User: What is the target?

Advisor: It is a Bacillota protein annotated for dinitrogenase iron-molybdenum cofactor biosynthesis, possibly a single domain of it.

User: The binder is a nanobody, and these are the sequences.

Target: MLIAVSAFGKNQDSEVNPRLGRCEYFVLYDTDTDKYSSIDNTGRFSQGAAGIATASLLSNQKVQVVITGNIGPNAYTALEAAGIEVFTGAKGTAQDVIKDYQKDLLSKANAPNVGPHGR

Starting nanobody: QVQLQESGGGLVQAGGSLRLSCAASGSVFELDIMGWYRQAPGKQREFVAISAGTFRFYAGSVKGRFTISRDNAKNTVYLQMNSLEPEDTAVYYCNVLRGVTEYWGQGTQVTVSA

Where is the site?

Advisor: It spans the target's helical Phe45, Ile52, Ala53, Ser56, Asn60 and Ala78, their neighbors, and the loop from Ser46 to Ala49. Numbering is sequential along each chain, without an antibody scheme. All structures and binding effects here are computed, not measured in a laboratory.

User: What do F55W and F57L do in the nanobody's CDR2?

Advisor: They are predicted to weaken binding greatly. Phe55 lies against target Ala55, Ser56 and Ser59, and Phe57 against target Ile52, Thr77 and Ala78. Enlarging one ring and removing the other may spoil the fit, but the variant has no reliable pose.

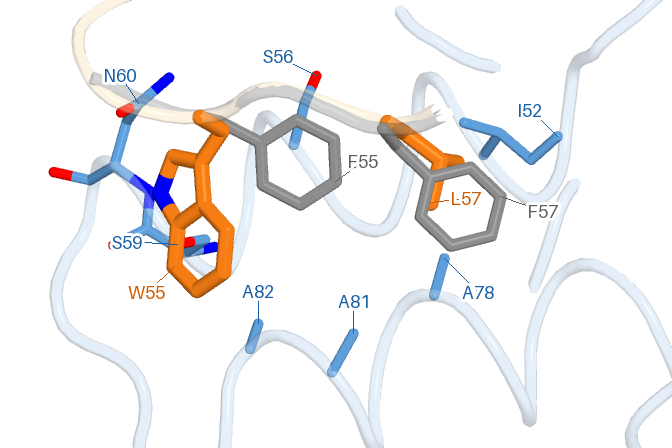
F55W and F57L are overlaid on the earlier pose near target Ile52, Ser56 and Ala78, with old side chains gray, new ones orange and target residues blue. Only one of the repeated predictions is pictured each time, with dashes for its possible hydrogen bonds; the text counts only contacts that most of the models share.

User: And A52G in CDR2 with R98A in CDR3?

Advisor: Predicted affinity is essentially unchanged. Glycine keeps Ala52's backbone hydrogen bond to target Asn60, which needs no side chain. Position 98 has no steady contact either way, and binder Ile50 loses target Ala53.

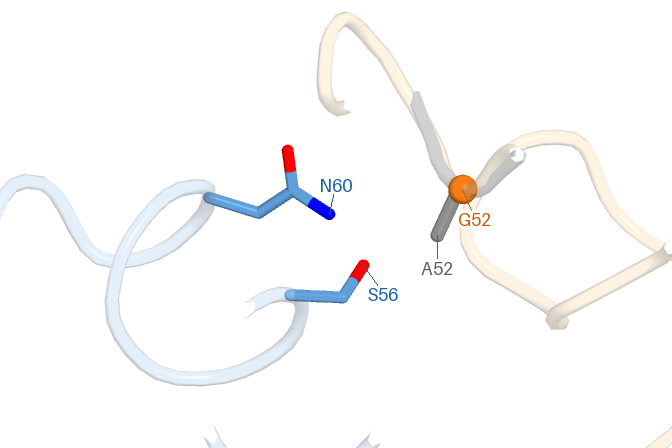
A52G is shown with target Ser56 and Asn60.

User: What about F29S in CDR1 with Y58E in CDR2?

Advisor: Predicted affinity increases, making this the incumbent, the best design so far and the base for further substitutions. Both aromatics become polar, but neither position steadily touches the target before or after, so contacts don't explain the gain.

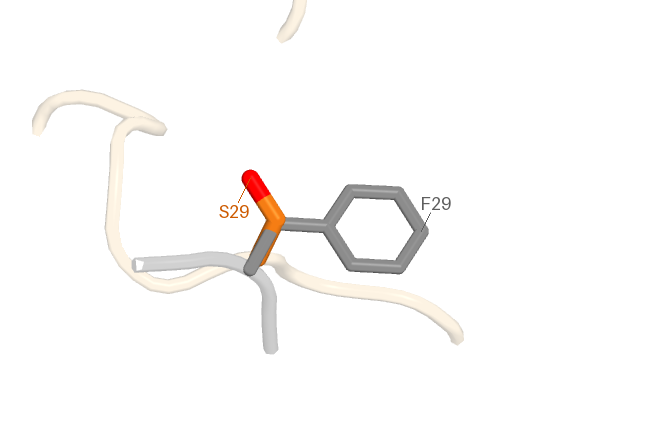
F29S is shown, with no target residue close enough to draw.

User: How do L97Q and V100Y fare in CDR3?

Advisor: Predicted affinity decreases sharply. Leu97 and Val100 both meet target Phe45, and Leu97 also meets target Ser46. A polar amide and a bulky phenol may suit that nonpolar ring poorly, though no dependable pose emerges.

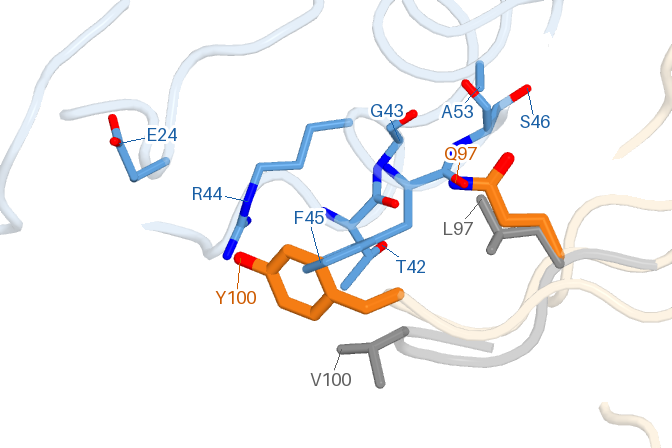
L97Q and V100Y are overlaid on the earlier pose near target Phe45 and Ser46.

User: Suppose F55Y comes with E102T in CDR3?

Advisor: The pair is predicted to weaken binding severely. Tyrosine adds a hydroxyl to a ring now also touching target Ile52. Threonine shortens Glu102, which contacts target Ser46 and hydrogen-bonds to the backbone of target Gln47. The pose becomes uncertain, and either change could be responsible.

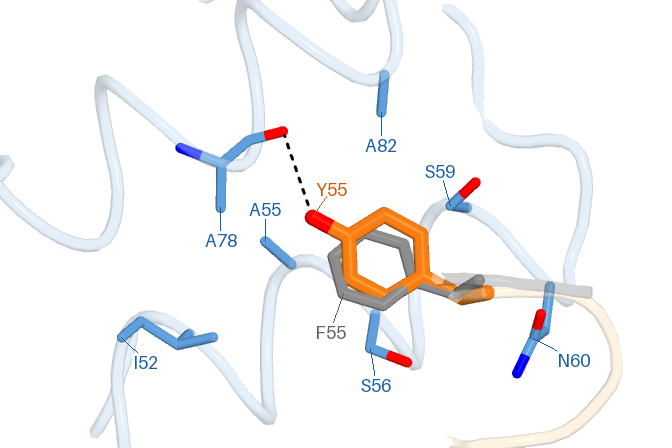
F55Y is shown with target Ile52, Ala55, Ser56 and Ser59.

User: And G53Q with F55M, both in CDR2?

Advisor: A large decrease in affinity is predicted, with no trustworthy pose. Gly53 only grazes target Asn60. Glutamine adds bulk there, while flexible methionine may cover the target helix less well than Phe55's flat ring.

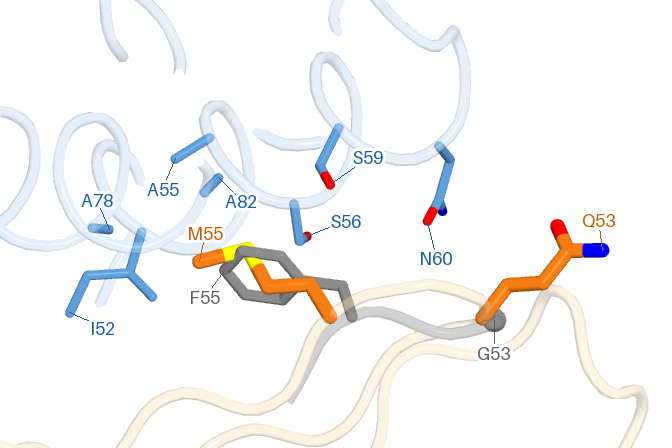
F55M and G53Q are shown with target Ser56, Ser59 and Asn60.

User: What follows from F57N with V100Y?

Advisor: Predicted affinity falls steeply. The small, polar asparagine seems a poor replacement for a ring against target Ile52 and Ala78, and tyrosine may crowd target Phe45. The new contacts cannot be modelled reliably.

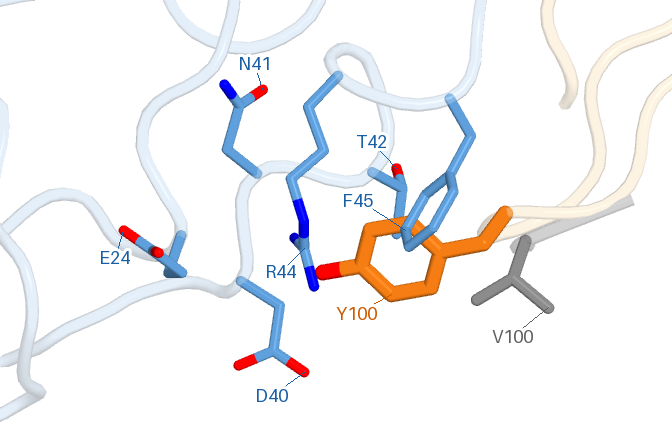
V100Y is overlaid on the earlier pose near target Thr42, Arg44 and Phe45.

User: How about L31S in CDR1 with A52N?

Advisor: This step is predicted to weaken binding. Serine loses Leu31's contact with target Asn60. Asn52 keeps the backbone bond and adds hydrogen bonds to target Ser56 and Asn60, while binder Ile33 shifts from target Ala53 to Leu57. The added bonds may not repay the lost packing.

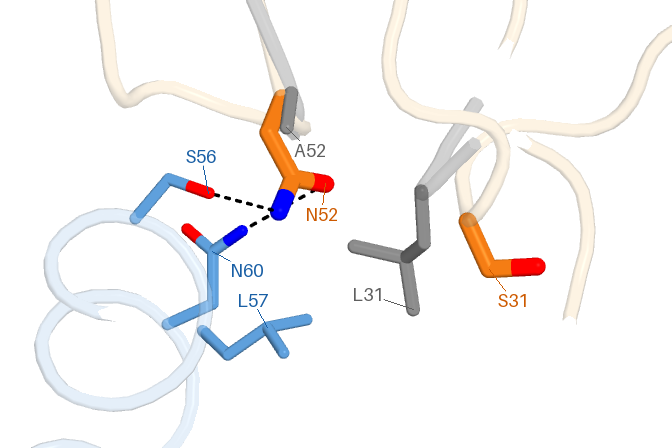
A52N and L31S are shown with target Ser56, Leu57 and Asn60.

User: What if A52G is paired with E102S?

Advisor: Predicted affinity decreases greatly. Ser102 loses the bond to target Gln47 and merely brushes target Phe45. Binder Tyr37 trades its contact with target Gly48 for a bond to that Gln47 backbone. Gly52 gains a backbone bond to target Ser56, and Phe55 leaves target Ser59. Since A52G was tolerated earlier, shortening Glu102 is the likelier cause.

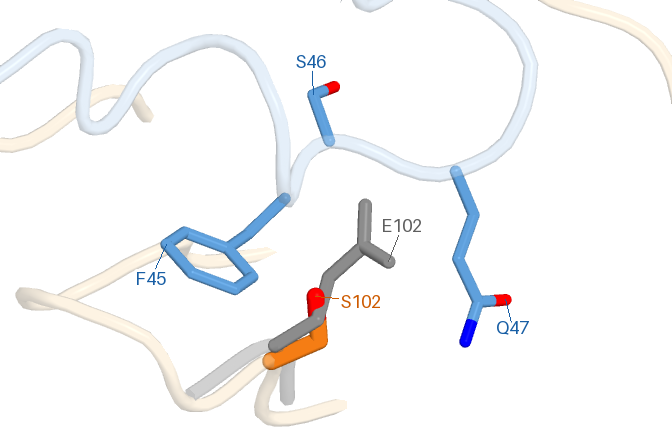
E102S is shown with target Phe45, Ser46 and Gln47.

User: And I33V in CDR1 with E102L?

Advisor: They are predicted to weaken binding substantially. Val33 keeps Ile33's contact with target Ala53. Leu102 touches target Gln47, but its side chain cannot hydrogen-bond, which plausibly matters. Binder Tyr37 also loses target Gly48.

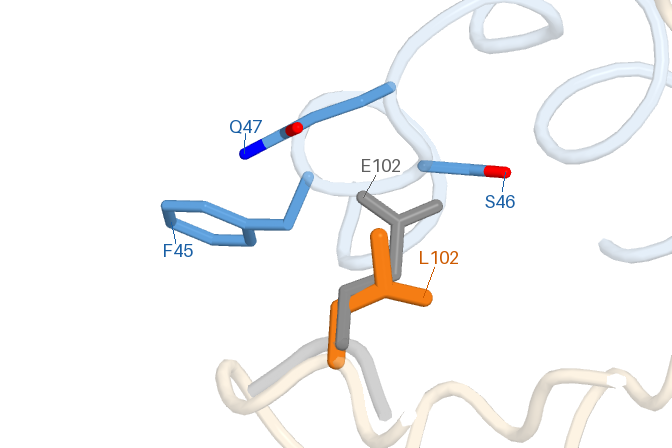
E102L is shown with target Phe45, Ser46 and Gln47.

User: What do I50Y and F55M do in CDR2?

Advisor: Predicted affinity drops heavily, and the binder's placement is unclear. Ile50 sits against target Ile52 and Ala53, where tyrosine may be too large, and methionine again removes the ring at 55.

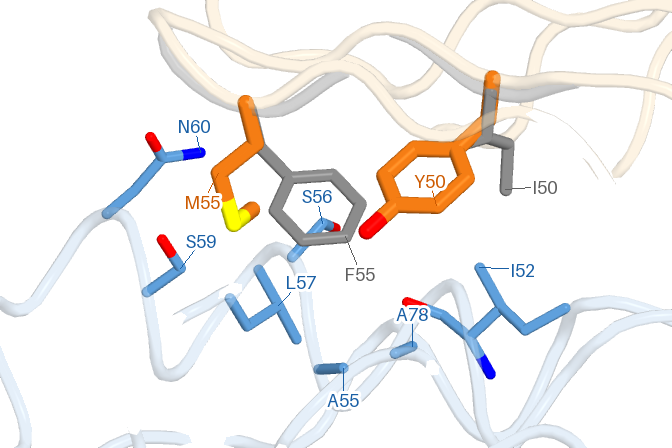
F55M and I50Y are overlaid on the earlier pose near target Ile52, Ala55 and Ser56.

User: How does L31F with V100T compare?

Advisor: Predicted affinity holds about level, so the incumbent stays. Phe31 still meets target Asn60, and threonine, shaped much like valine, still meets target Phe45.

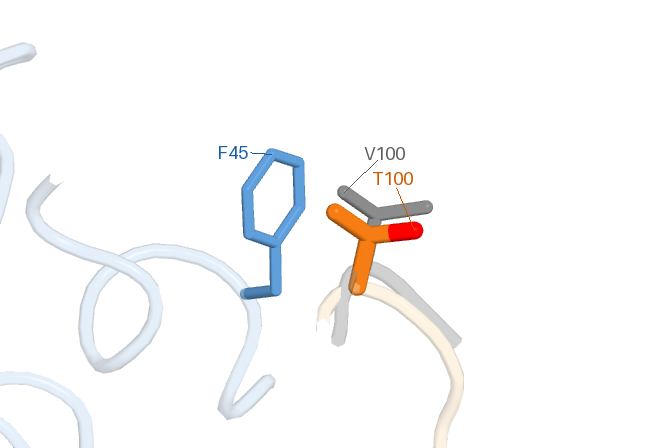
V100T is shown with target Phe45.

User: And V100I with E102R?

Advisor: Together they are predicted to weaken binding drastically, leaving no credible pose. Isoleucine adds little bulk by target Phe45. Arginine seems more disruptive, reversing the charge and replacing a hydrogen-bond acceptor with a donor beside target Gln47.

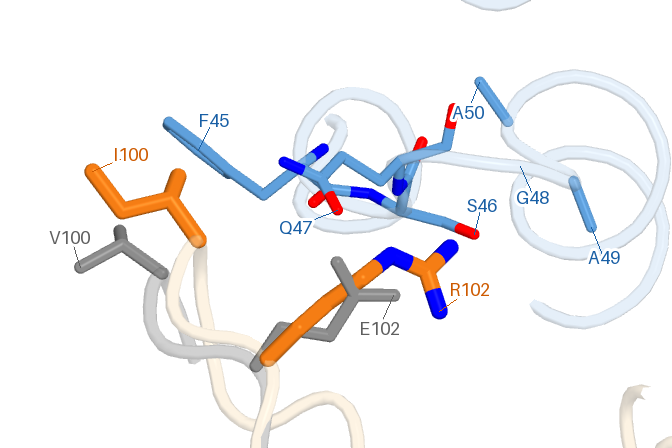
E102R and V100I are overlaid on the earlier pose near target Phe45, Ser46 and Gln47.

User: What comes of I50L with V100P?

Advisor: This step is predicted to strengthen binding and becomes the incumbent. Leu50 keeps target Ile52 and Ala53, and Pro100 keeps target Phe45. Leucine's branching may fit better, or proline may stiffen CDR3, but their contributions cannot be separated.

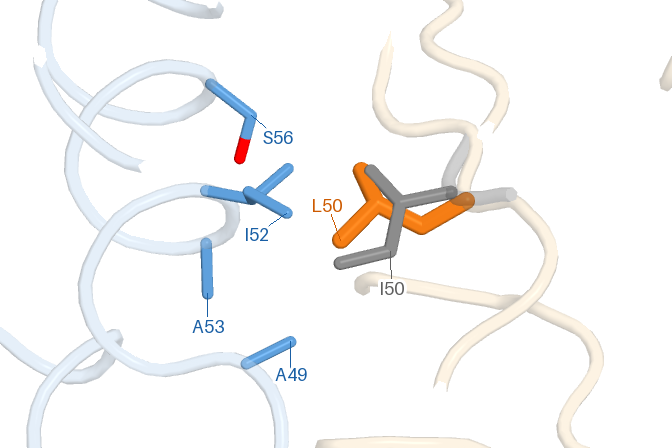
I50L is shown with target Ala49, Ile52, Ala53 and Ser56.

User: What about F55M with F57L?

Advisor: Predicted affinity decreases sharply, with no settled pose. In the incumbent, Phe55 reaches target Ala82 and Phe57 covers target Ile52, Thr77 and Ala78. Both replacements are nonpolar, suggesting that hydrophobicity alone is not enough.

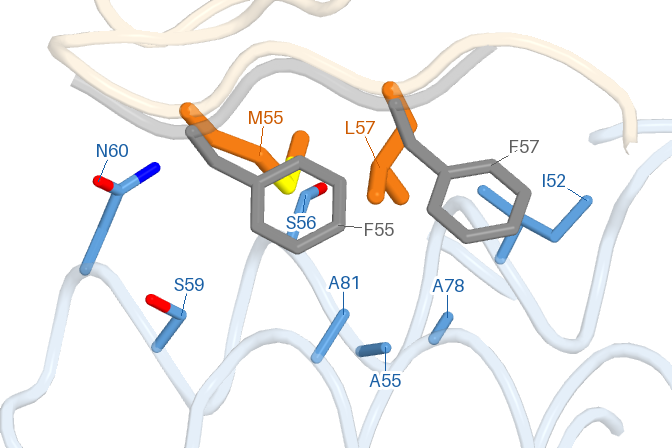
F55M and F57L are overlaid on the earlier pose near target Ile52, Ser56 and Ala78.

User: And F55L with L97F?

Advisor: A large loss of affinity is predicted. Leu55 gives up the ring's contacts and only skims target Ile52 and Ala78, while Phe97 adds target Gly43. Binder Tyr37 loses target Gly48, Leu50 loses target Ala53, and Ala52 loses its bond to target Asn60, suggesting a broadly loosened interface.

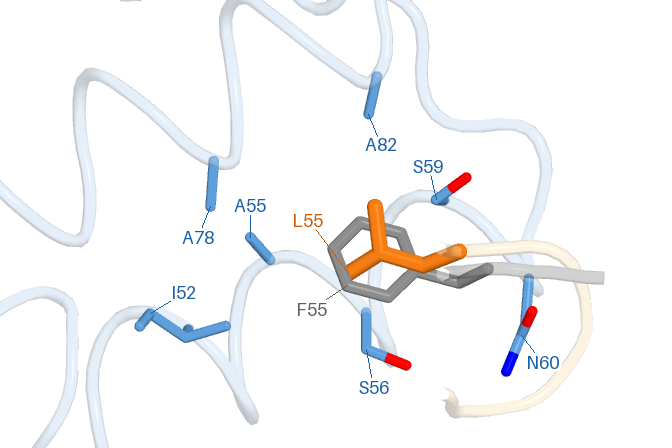
F55L is shown with target Ile52, Ser56, Ser59 and Ala78.

User: How do L50G and F55I fare?

Advisor: They are predicted to weaken binding greatly. Glycine removes the side chain against target Ile52 and Ala53, and isoleucine replaces the neighboring ring. A cavity may result, though the pose is too uncertain to tell.

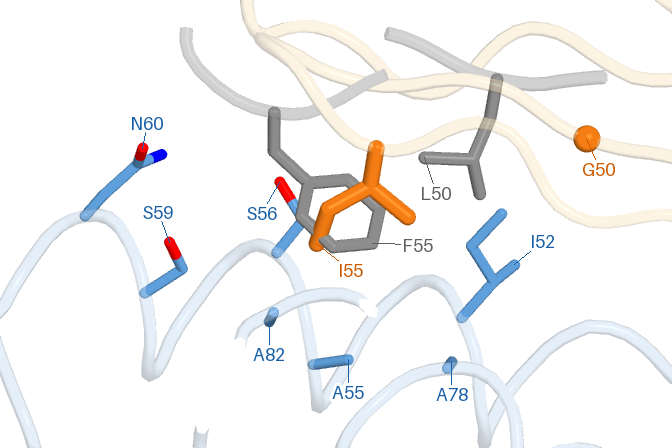
F55I and L50G are shown with target Ile52, Ala55 and Ser56.

User: What about G99A and P100A in CDR3?

Advisor: Predicted affinity hardly moves, and the incumbent stays. Ala99, like glycine, lightly touches target Thr42 and Phe45. Ala100 keeps proline's contact with target Phe45, so proline's rigidity appears dispensable.

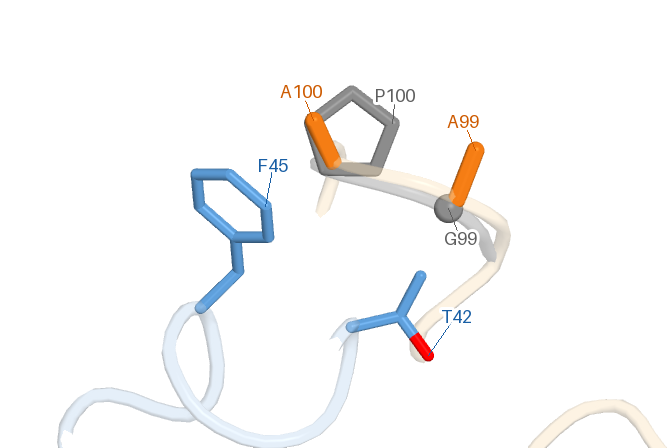
G99A and P100A are shown with target Thr42 and Phe45.

User: And F57L with L97F?

Advisor: Predicted affinity decreases steeply, without a reliable pose. Leucine may underfill the space by target Ile52 and Ala78, while phenylalanine may strain the fit at target Phe45 and Ser46.

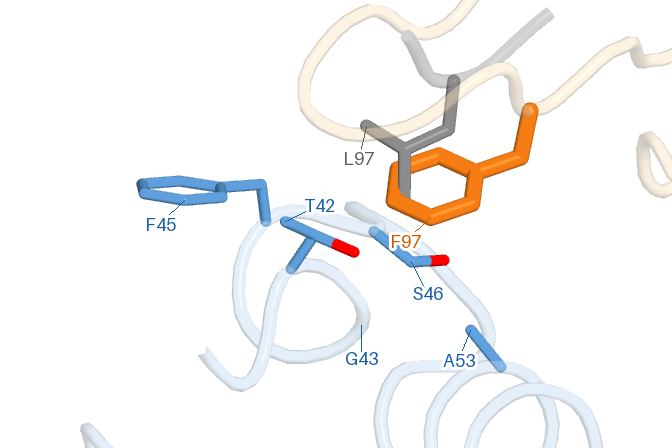
L97F is shown with target Gly43, Phe45 and Ser46.

User: Which design is best overall?

Advisor: The one carrying F29S, Y58E, I50L and V100P, whose predicted affinity is far above the start's, with a confidently modelled interface.

Final nanobody: QVQLQESGGGLVQAGGSLRLSCAASGSVSELDIMGWYRQAPGKQREFVALSAGTFRFEAGSVKGRFTISRDNAKNTVYLQMNSLEPEDTAVYYCNVLRGPTEYWGQGTQVTVSA

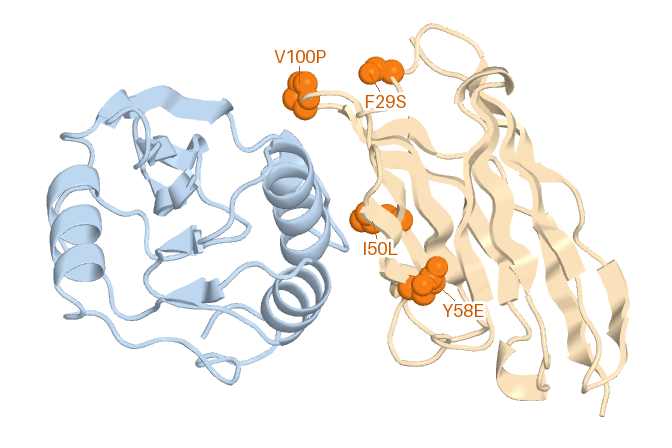
The final complex shows the target in pale blue and the binder in pale orange, with side chains that differ from the start as orange spheres.

User: What does this target want from a binder?

Advisor: The predictions favor Phe55 and Phe57 against the target's helices, and Glu102 bonded to the backbone of target Gln47. Every variant replacing one has much lower predicted affinity, although each carries a second substitution.

They also favor a medium aliphatic side chain at binder position 50, against target Ile52 and Ala53, and Leu97 with a compact residue at 100, against target Phe45. Binder position 31 seems to prefer a sizable nonpolar group, and 52 a small residue whose backbone bonds to target Asn60. Binder Ile33 and the framework's Tyr37 and Phe47 complete the interface, with the polar Ser29 and Glu58 outside it.

The predictions argue against replacing either CDR2 phenylalanine or Glu102, putting tyrosine at 50 or 100, emptying position 50, and trading packing for extra hydrogen bonds.